Q: Which surface does this minibinder cover on its target, a tetratricopeptide TPR_2 repeat protein from Terriglobia?

Target: MLENKQYADAIPRLESAYAKDPTQANRAALAASYIFAEQIEKALPLLDQAVAAEPSNYDLRMMYARALRDRKQFPAAARQFYEAAKLKPAESKTWDQLGGMLYMMGDYQQSLQAYAKAHDLGDDTPGNWFFRAIVLDKLKQLKPAVEAYQHFLSVSKGNENQEIQARARVRIIQRELEKR

Starting binder: DEDKEEIIEAIKILLKFILFRIEDSISDMESFIKDSFEILKAFRESDDGSEENREEEKEYVKEVVEEYQAKSEELSALIEIFLVVLDALKEVQQ

The two are predicted to dock like this:
């Protein structure tokens, strides 16, 4: 599909508007336009200012957190996902995102706590069980890891790659546990 | 006021294209899931028990899971962008 010229003009118009009148609305709209256009680096300083001006805006914090993640700034992304989780503590997907950032940082114990929080909030999806099993495996908590992999296998329907990985890890871990 | 109306028009254009991308993302995920399922079914129907056949299926499944996760994250991100821009529009229109 050919790009609409009206869309191509929207960003420069928002840039001009922000330069003339740097309101929070103009800042957020411009930052979002940069994110939408995959110009993440241009969005980051605007998003930092935007969340400072609206600290309780969940979607804005999530947008900033994802931008930081996409730029591989995992500790900063984790902080923003945590702030978002405080704003909507019952939103399980936010805790899953935080769990992923903590895993990327190697903070496996904290990652496990975040994934467990998502589960306590009702995320009983095969994905949540699978990633909790992976984190437990990294923590060398072998019996809990096997139990989580096995639970994933009992509820998983149609995710063959995760099922294959889980079966392989269970077999390997069970052999380790058989050692005296 | 004319500056305000120009900004509102630019924001509405942005929302239109974000919504188009959301609709396109949903359609793409639906097609991807359908196509992936047919290919996995074909792997199962042609399974000769060989190590090579199972390794090929394993590699394909890994690609499907990774791509599905990327598409799901893209959709979630688009919805967040849409809501941020919508809030900005409401604020400018006040």
């Amino acid at each position: 599909m050919l790009e609409n010229k009206q869309y191509a003009d929207a960003i420069p118009r928002l840039e001009s508007a922000y330069a003339k009148d740097p309101t929070q609305a103009n800042r957020a709209a411009l930052a979002a336009s940069y994110i939408f256009a995959e110009q993440i680096e241009k969005a980051l300083p605007l998003l930092d200012q935007a969340v400072a001006a609206e600290p309780s805006n969940y979607d804005l914090r999530m947008m900033y957190a994802r931008a930081l993640r996409d730029r591989k700034q995992f500790p900063a992304a984790a902080r923003q996902f945590y702030e978002a989780a405080k704003l909507k503590p019952a939103e399980s997907k936010t805790w899953d995102q935080l769990g992923g950032m903590l895993y990327m940082m190697g903070d496996y114990q904290q990652s496990l706590q975040a994934y467990a929080k998502a589960h306590d909030l009702g995320d009983d999806t095969p994905g949540n069980w699978f990633f909790r099993a992976i984190v437990l495996d990294k923590l060398k908590q072998l019996k809990p890891a096997v139990e989580a992999y096995q639970h994933f296998l009992s509820v998983s329907k149609g995710n063959e790659n995760q099922e294959i990985q889980a079966r392989a890890r269970v077999r390997i871990i069970q052999r380790e546990l058989e050692k005296r | 006021d004319e500056d305000k109306e120009e900004i509102i028009e630019a924001i509405k254009i942005l929302l239109k294209f974000i919504l188009f991308r959301i609709e396109d993302s949903i359609s793409d995920m639906e097609s991807f899931i359908k196509d992936s399922f047919e290919i996995l079914k074909a792997f199962r129907e042609s399974d000769d028990g060989s190590e090579e056949n199972r390794e090929e299926e394993k590699e394909y499944v890994k690609e499907v899971v990774e791509e599905y996760q990327a598409k799901s994250e893209e959709l979630s991100a688009l919805i967040e962008i849409f809501l941020v821009v919508l809030d900005a529009l409401k604020e400018v229109q006040q």

A: Its two helices lie across a helical face where alanines and larger hydrophobic residues border charged side chains. All structures and binding changes here are computed predictions, with none measured.

Q: What does p.Glu6Asn do in the binder's first helix?

A: It is predicted to destabilize the complex greatly. Either side chain only grazes target Arg13, while binder Leu14 and Ile81 lose target Phe36. The local contacts don't explain so large an effect.

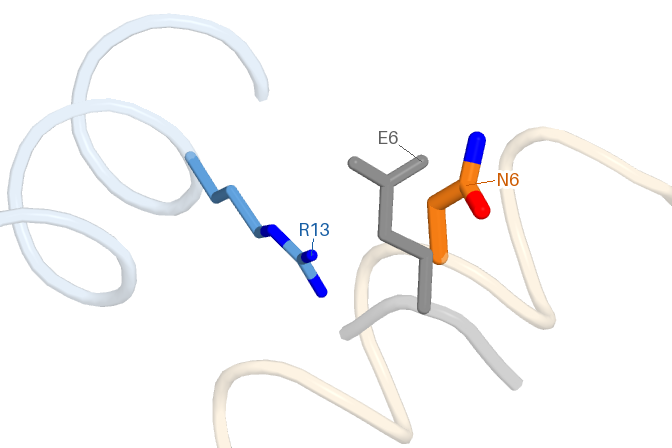
Binder edit p.Glu6Asn beside target Arg13, with the old side chain gray, the new one orange and target residues blue. Only one of the repeated predictions is pictured each time, with dashes for its possible hydrogen bonds; only those that persist from model to model count as bonds in the text.

Q: And p.Ala88Gly, in the second helix?

A: This candidate is inferior by the score. Alanine's methyl group rests against target Ala25, which glycine hardly reaches. Binder Val84 and Glu91 also lose target Ala28 and Ala25, respectively, suggesting that the methyl helps seat this end of the helix.

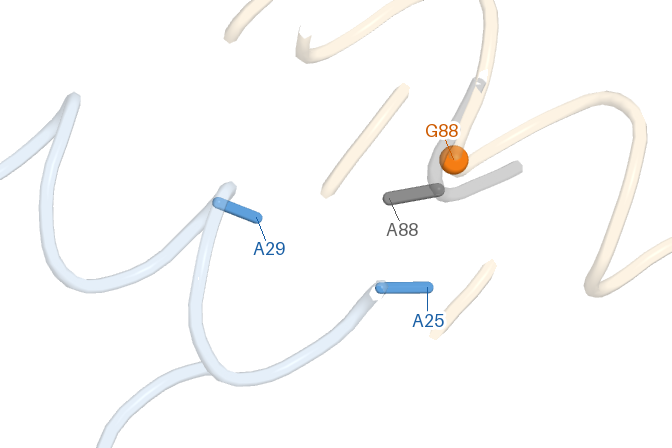
Edit p.Ala88Gly with target Ala25 and Ala29.

Q: What about a larger residue there, p.Ala88Ile?

A: The calculation strongly disfavors it, and no reliable binding arrangement emerges. The space against target Ala25 probably suits a methyl group better than a branched side chain.

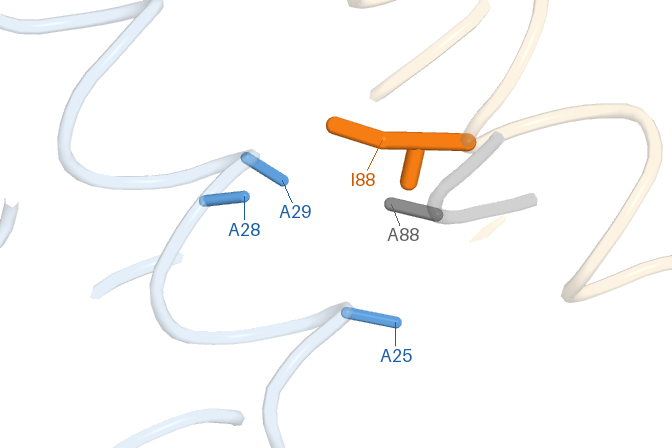
Edit p.Ala88Ile with target Ala25, Ala28 and Ala29.

Q: How does p.Glu6Leu fare?

A: The modelled interaction gets much weaker. The binder sits differently, and leucine finds no lasting partner. Both replacements of Glu6 remove a negative charge near target Arg13, so longer-range attraction may matter.

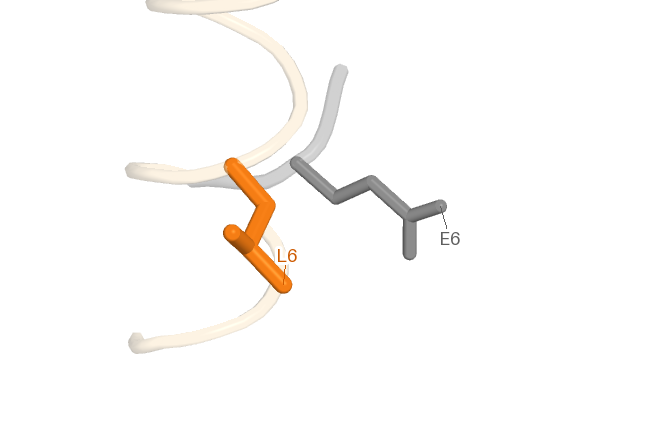
Edit p.Glu6Leu, with the old binder overlaid on the new pose.

Q: What follows from p.Leu14Glu, in the first helix?

A: It is far inferior by the score. Leucine lies against target Ser33 and Phe36, whereas the glutamate candidate cannot be placed with confidence. Burying a charge beside an aromatic ring is a likely cost.

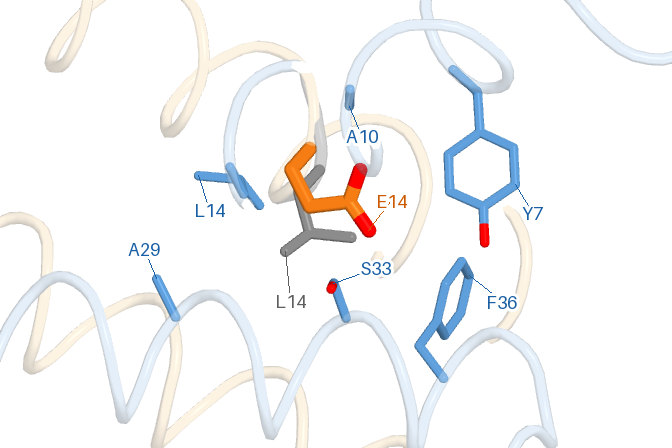
Edit p.Leu14Glu overlaid on the earlier pose, near target Tyr7, Ala29, Ser33 and Phe36.

Q: What about p.Phe17Tyr+p.Glu73Ile, one edit in each helix?

A: The pair is predicted to destabilize the complex. In a shifted pose, tyrosine keeps target Tyr7 and Phe36, reaches Glu3 and hydrogen-bonds to Asn4. Isoleucine gives up Glu73's salt bridges to target Arg66 and Arg69 and its hydrogen bond to Gln97. That loss may outweigh the gains, though neither edit is isolated.

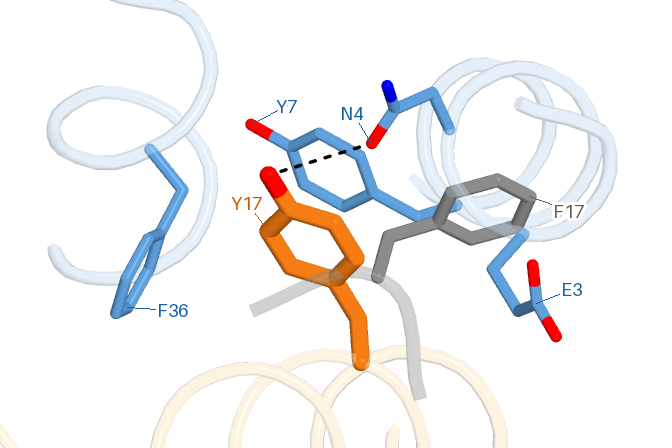
Edit p.Phe17Tyr with target Glu3, Asn4, Tyr7 and Phe36.

Q: And p.Ile11Ala+p.Glu73Lys?

A: The modelled interaction weakens, and the binder adopts another pose. Alanine loses Ile11's contact with target Ala29, and lysine keeps none of Glu73's partners. Repulsion from the target's arginines is plausible, but either edit could be responsible.

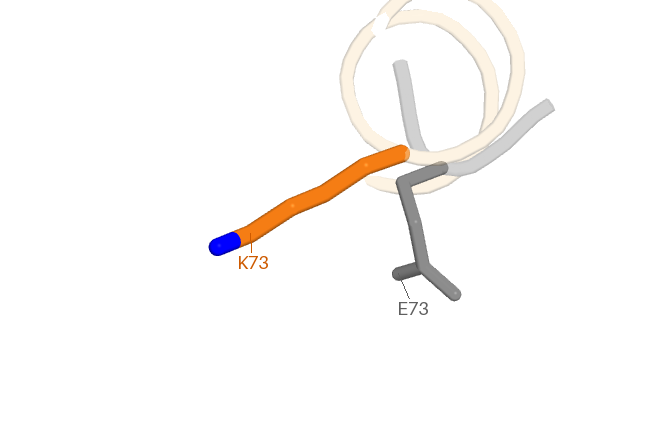
Edit p.Glu73Lys, with the old binder superimposed on the new pose.

Q: How does p.Arg44Asp+p.Val61Gln compare?

A: It is about level by the score. Binder position 44 loses its salt bridge to target Glu160, and position 61 its contact with target Asn161, so those interactions seem dispensable.

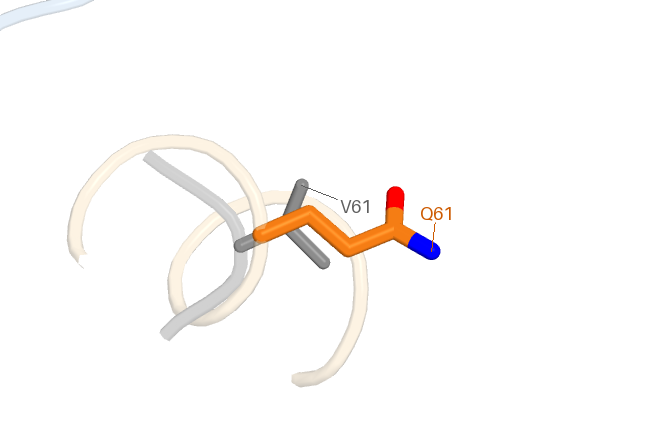
Edit p.Val61Gln, with the old binder aligned to the new pose.

Q: What does p.Lys58Tyr do in the second helix?

A: The calculation is essentially indifferent. Neither side chain engages the target steadily, so the ring apparently has little to add.

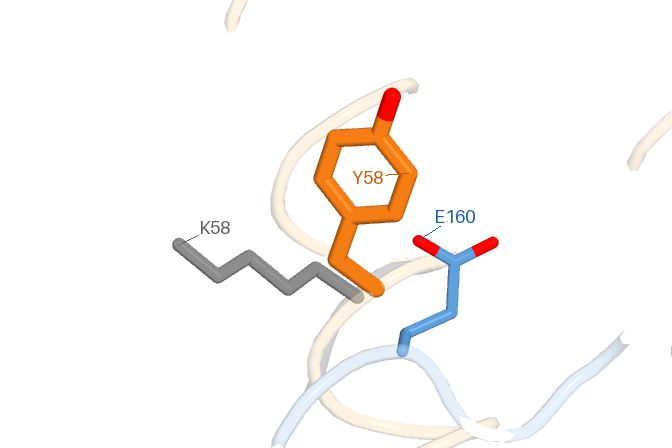
Edit p.Lys58Tyr near target Glu160, with the old binder overlaid on the new pose.

Q: And p.Val84Ile+p.Val85Ile, farther along that helix?

A: The calculation disfavors them. Ile85 settles against target Ala32, which valine only brushes, but Ile84 loses target Ala28 while keeping Asp59, Leu60 and Met63. Binder Ile11 also leaves target Ala29. The combined bulk may disturb a close fit.

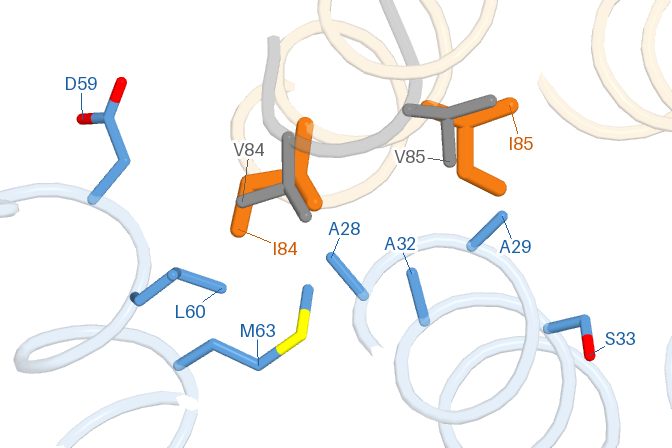
Edits p.Val84Ile+p.Val85Ile with target Ala28, Ala32, Asp59, Leu60 and Met63.

Q: What about p.Ile18Met, in the first helix?

A: A large destabilization is predicted. Methionine keeps target Phe36 and adds Ala32, but binder Leu14 loses Phe36, and binder Glu80 loses its packing against target Met62 and Arg66. The longer side chain may gain its contact at the expense of the wider interface.

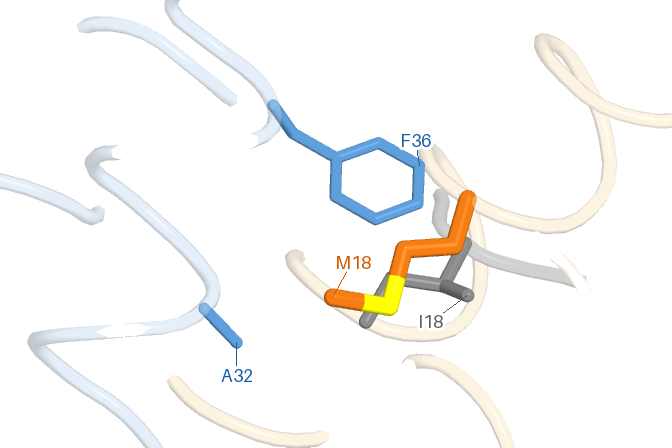
Edit p.Ile18Met with target Ala32 and Phe36.

Q: How does p.Ala10Trp fare?

A: It is heavily disfavored by the calculation. Binder Ala10 nestles against target Arg13 and Leu14, while tryptophan meets target Asp9, Ala10 and Arg13. The pose shifts, and binder Leu14 loses target Phe36. The ring is probably too big for alanine's niche.

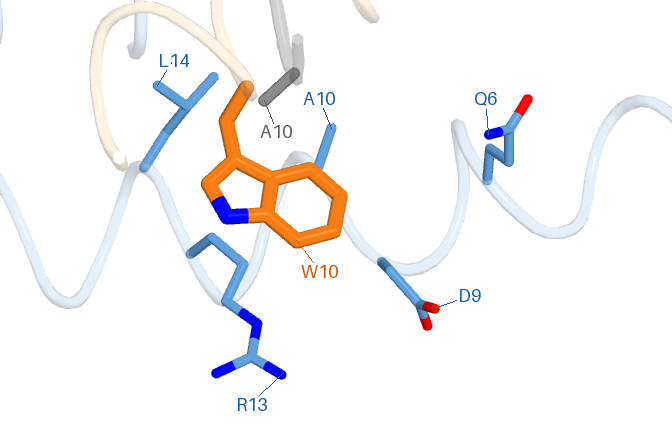
Edit p.Ala10Trp with target Asp9, Ala10, Arg13 and Leu14.

Q: And p.Val61Leu+p.Glu80Asn, both in the second helix?

A: The modelled interaction gets stronger, and this candidate replaces the starting design as the current lead. Leucine keeps target Asn161 and extends to Ile164 and Gln165. Asparagine trades the salt bridge with target Arg66 for a hydrogen bond, and also bonds to the backbone of target Asp59 and Met63. Its amide can both donate and accept hydrogen bonds, which may suit this site, but the edits' contributions can't be separated.

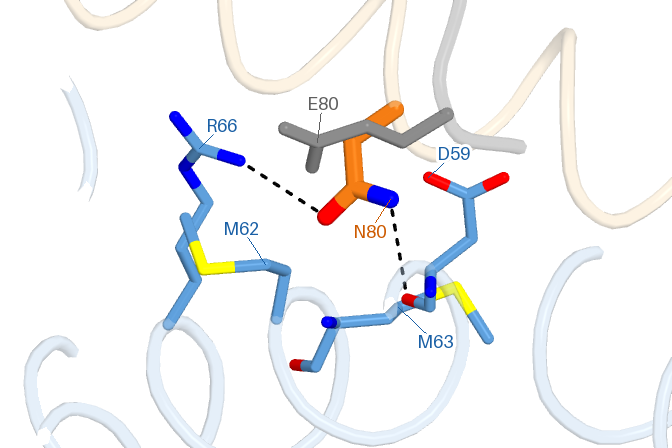
Edit p.Glu80Asn with target Asp59, Met62, Met63 and Arg66.

Q: What does p.Phe17Gln+p.Lys62Ser do to the current lead?

A: Predicted stability stays about the same. Glutamine retains target Tyr7 and Phe36 while losing Leu2 and Gln6, and serine drops a glancing contact with target Gln165. Binder position 17 may not need a ring.

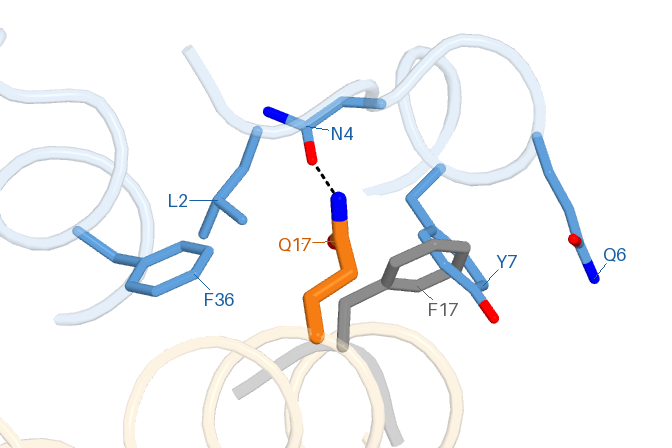
Edit p.Phe17Gln with target Leu2, Gln6, Tyr7 and Phe36.

Q: And p.Lys62Ser alone?

A: It roughly ties with the current lead by the score and is not kept. Both side chains merely skim target Gln165, so little seems at stake in this pose.

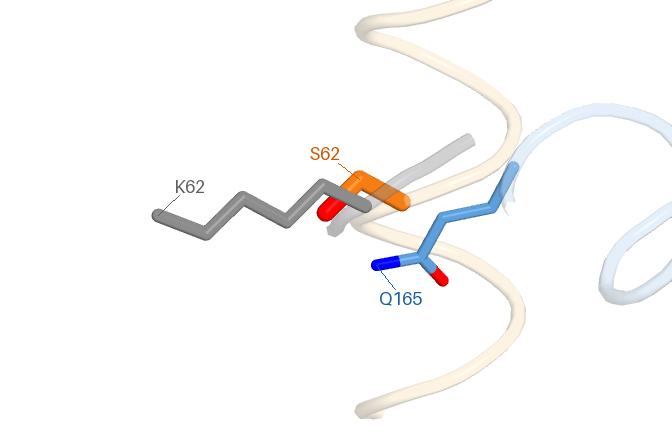
Edit p.Lys62Ser with target Gln165.

Q: What about p.Ser76Glu, in the second helix?

A: It is predicted to stabilize the complex and becomes part of the current lead. Serine scarcely reaches target Arg66 and Lys93, whereas the longer, negative glutamate forms a salt bridge with Lys93. The pose also shifts, bringing binder Val65 against target Pro126 and Phe152, and binder Glu66 against target Phe130, which may contribute.

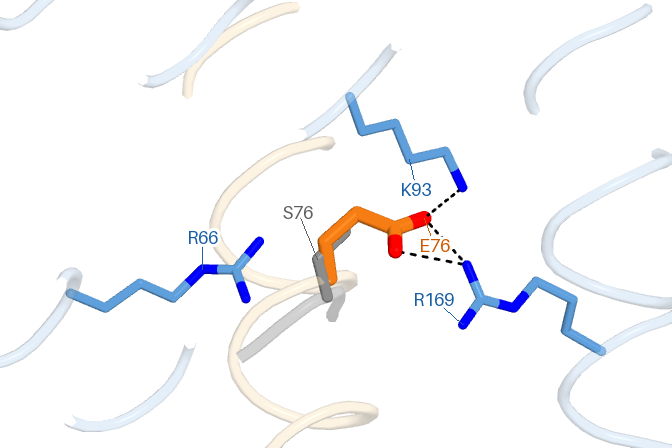
Edit p.Ser76Glu with target Arg66, Lys93 and Arg169.

Q: How does p.Gln69Tyr, in the same helix, compare?

A: The modelled interaction is about unchanged, so the current lead stands. Tyrosine keeps target Phe131 and adds a hydrogen bond to target Asp96, perhaps only repaying the cost of displacing water.

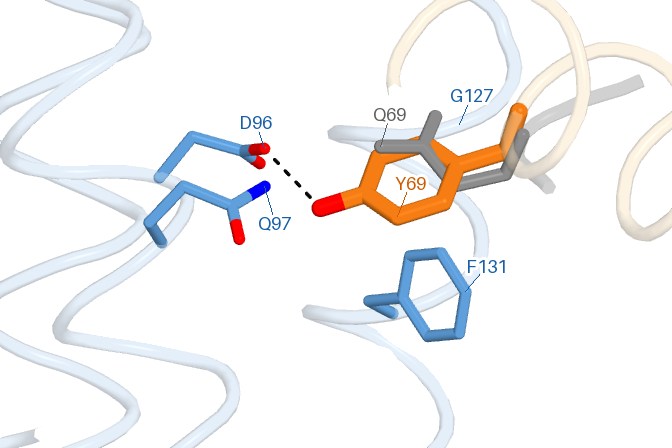
Edit p.Gln69Tyr with target Asp96, Gln97, Gly127 and Phe131.

Q: Which design is best overall?

A: The one carrying p.Val61Leu+p.Ser76Glu+p.Glu80Asn. It is far superior to the start by the score, with a confidently predicted interface.

Final binder: DEDKEEIIEAIKILLKFILFRIEDSISDMESFIKDSFEILKAFRESDDGSEENREEEKEYLKEVVEEYQAKSEELEALINIFLVVLDALKEVQQ

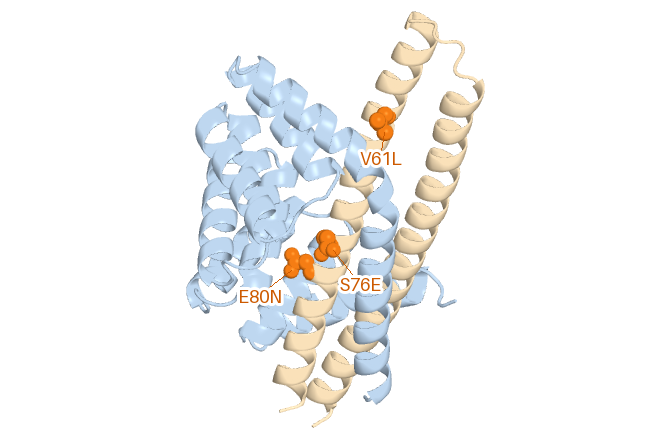
The final complex, with the target pale blue, the binder pale orange and the changed side chains as orange spheres.

Q: What does this target want from a binder?

A: The predictions favor a closely fitted hydrophobic patch: binder Leu14, Ile18 and Ile81 around target Phe36, binder Val84 against target Leu60 and Met63, and small alanines at binder positions 10 and 88. Beside it, they favor acidic side chains facing positive ones, with binder Glu76 at target Lys93 and probably binder Glu73 at target Arg66 and Arg69. The binder's hydrogen-bonding Asn80 and hydrophobic Leu61, which ends up against target Leu153, are favored as a pair.

They disfavor extra bulk at binder positions 10 and 88, or at 84 and 85 together, as well as glycine at 88, glutamate at 14, methionine at 18, and asparagine or leucine in place of Glu6. A new contact is no guarantee of a predicted gain, especially when existing packing is lost.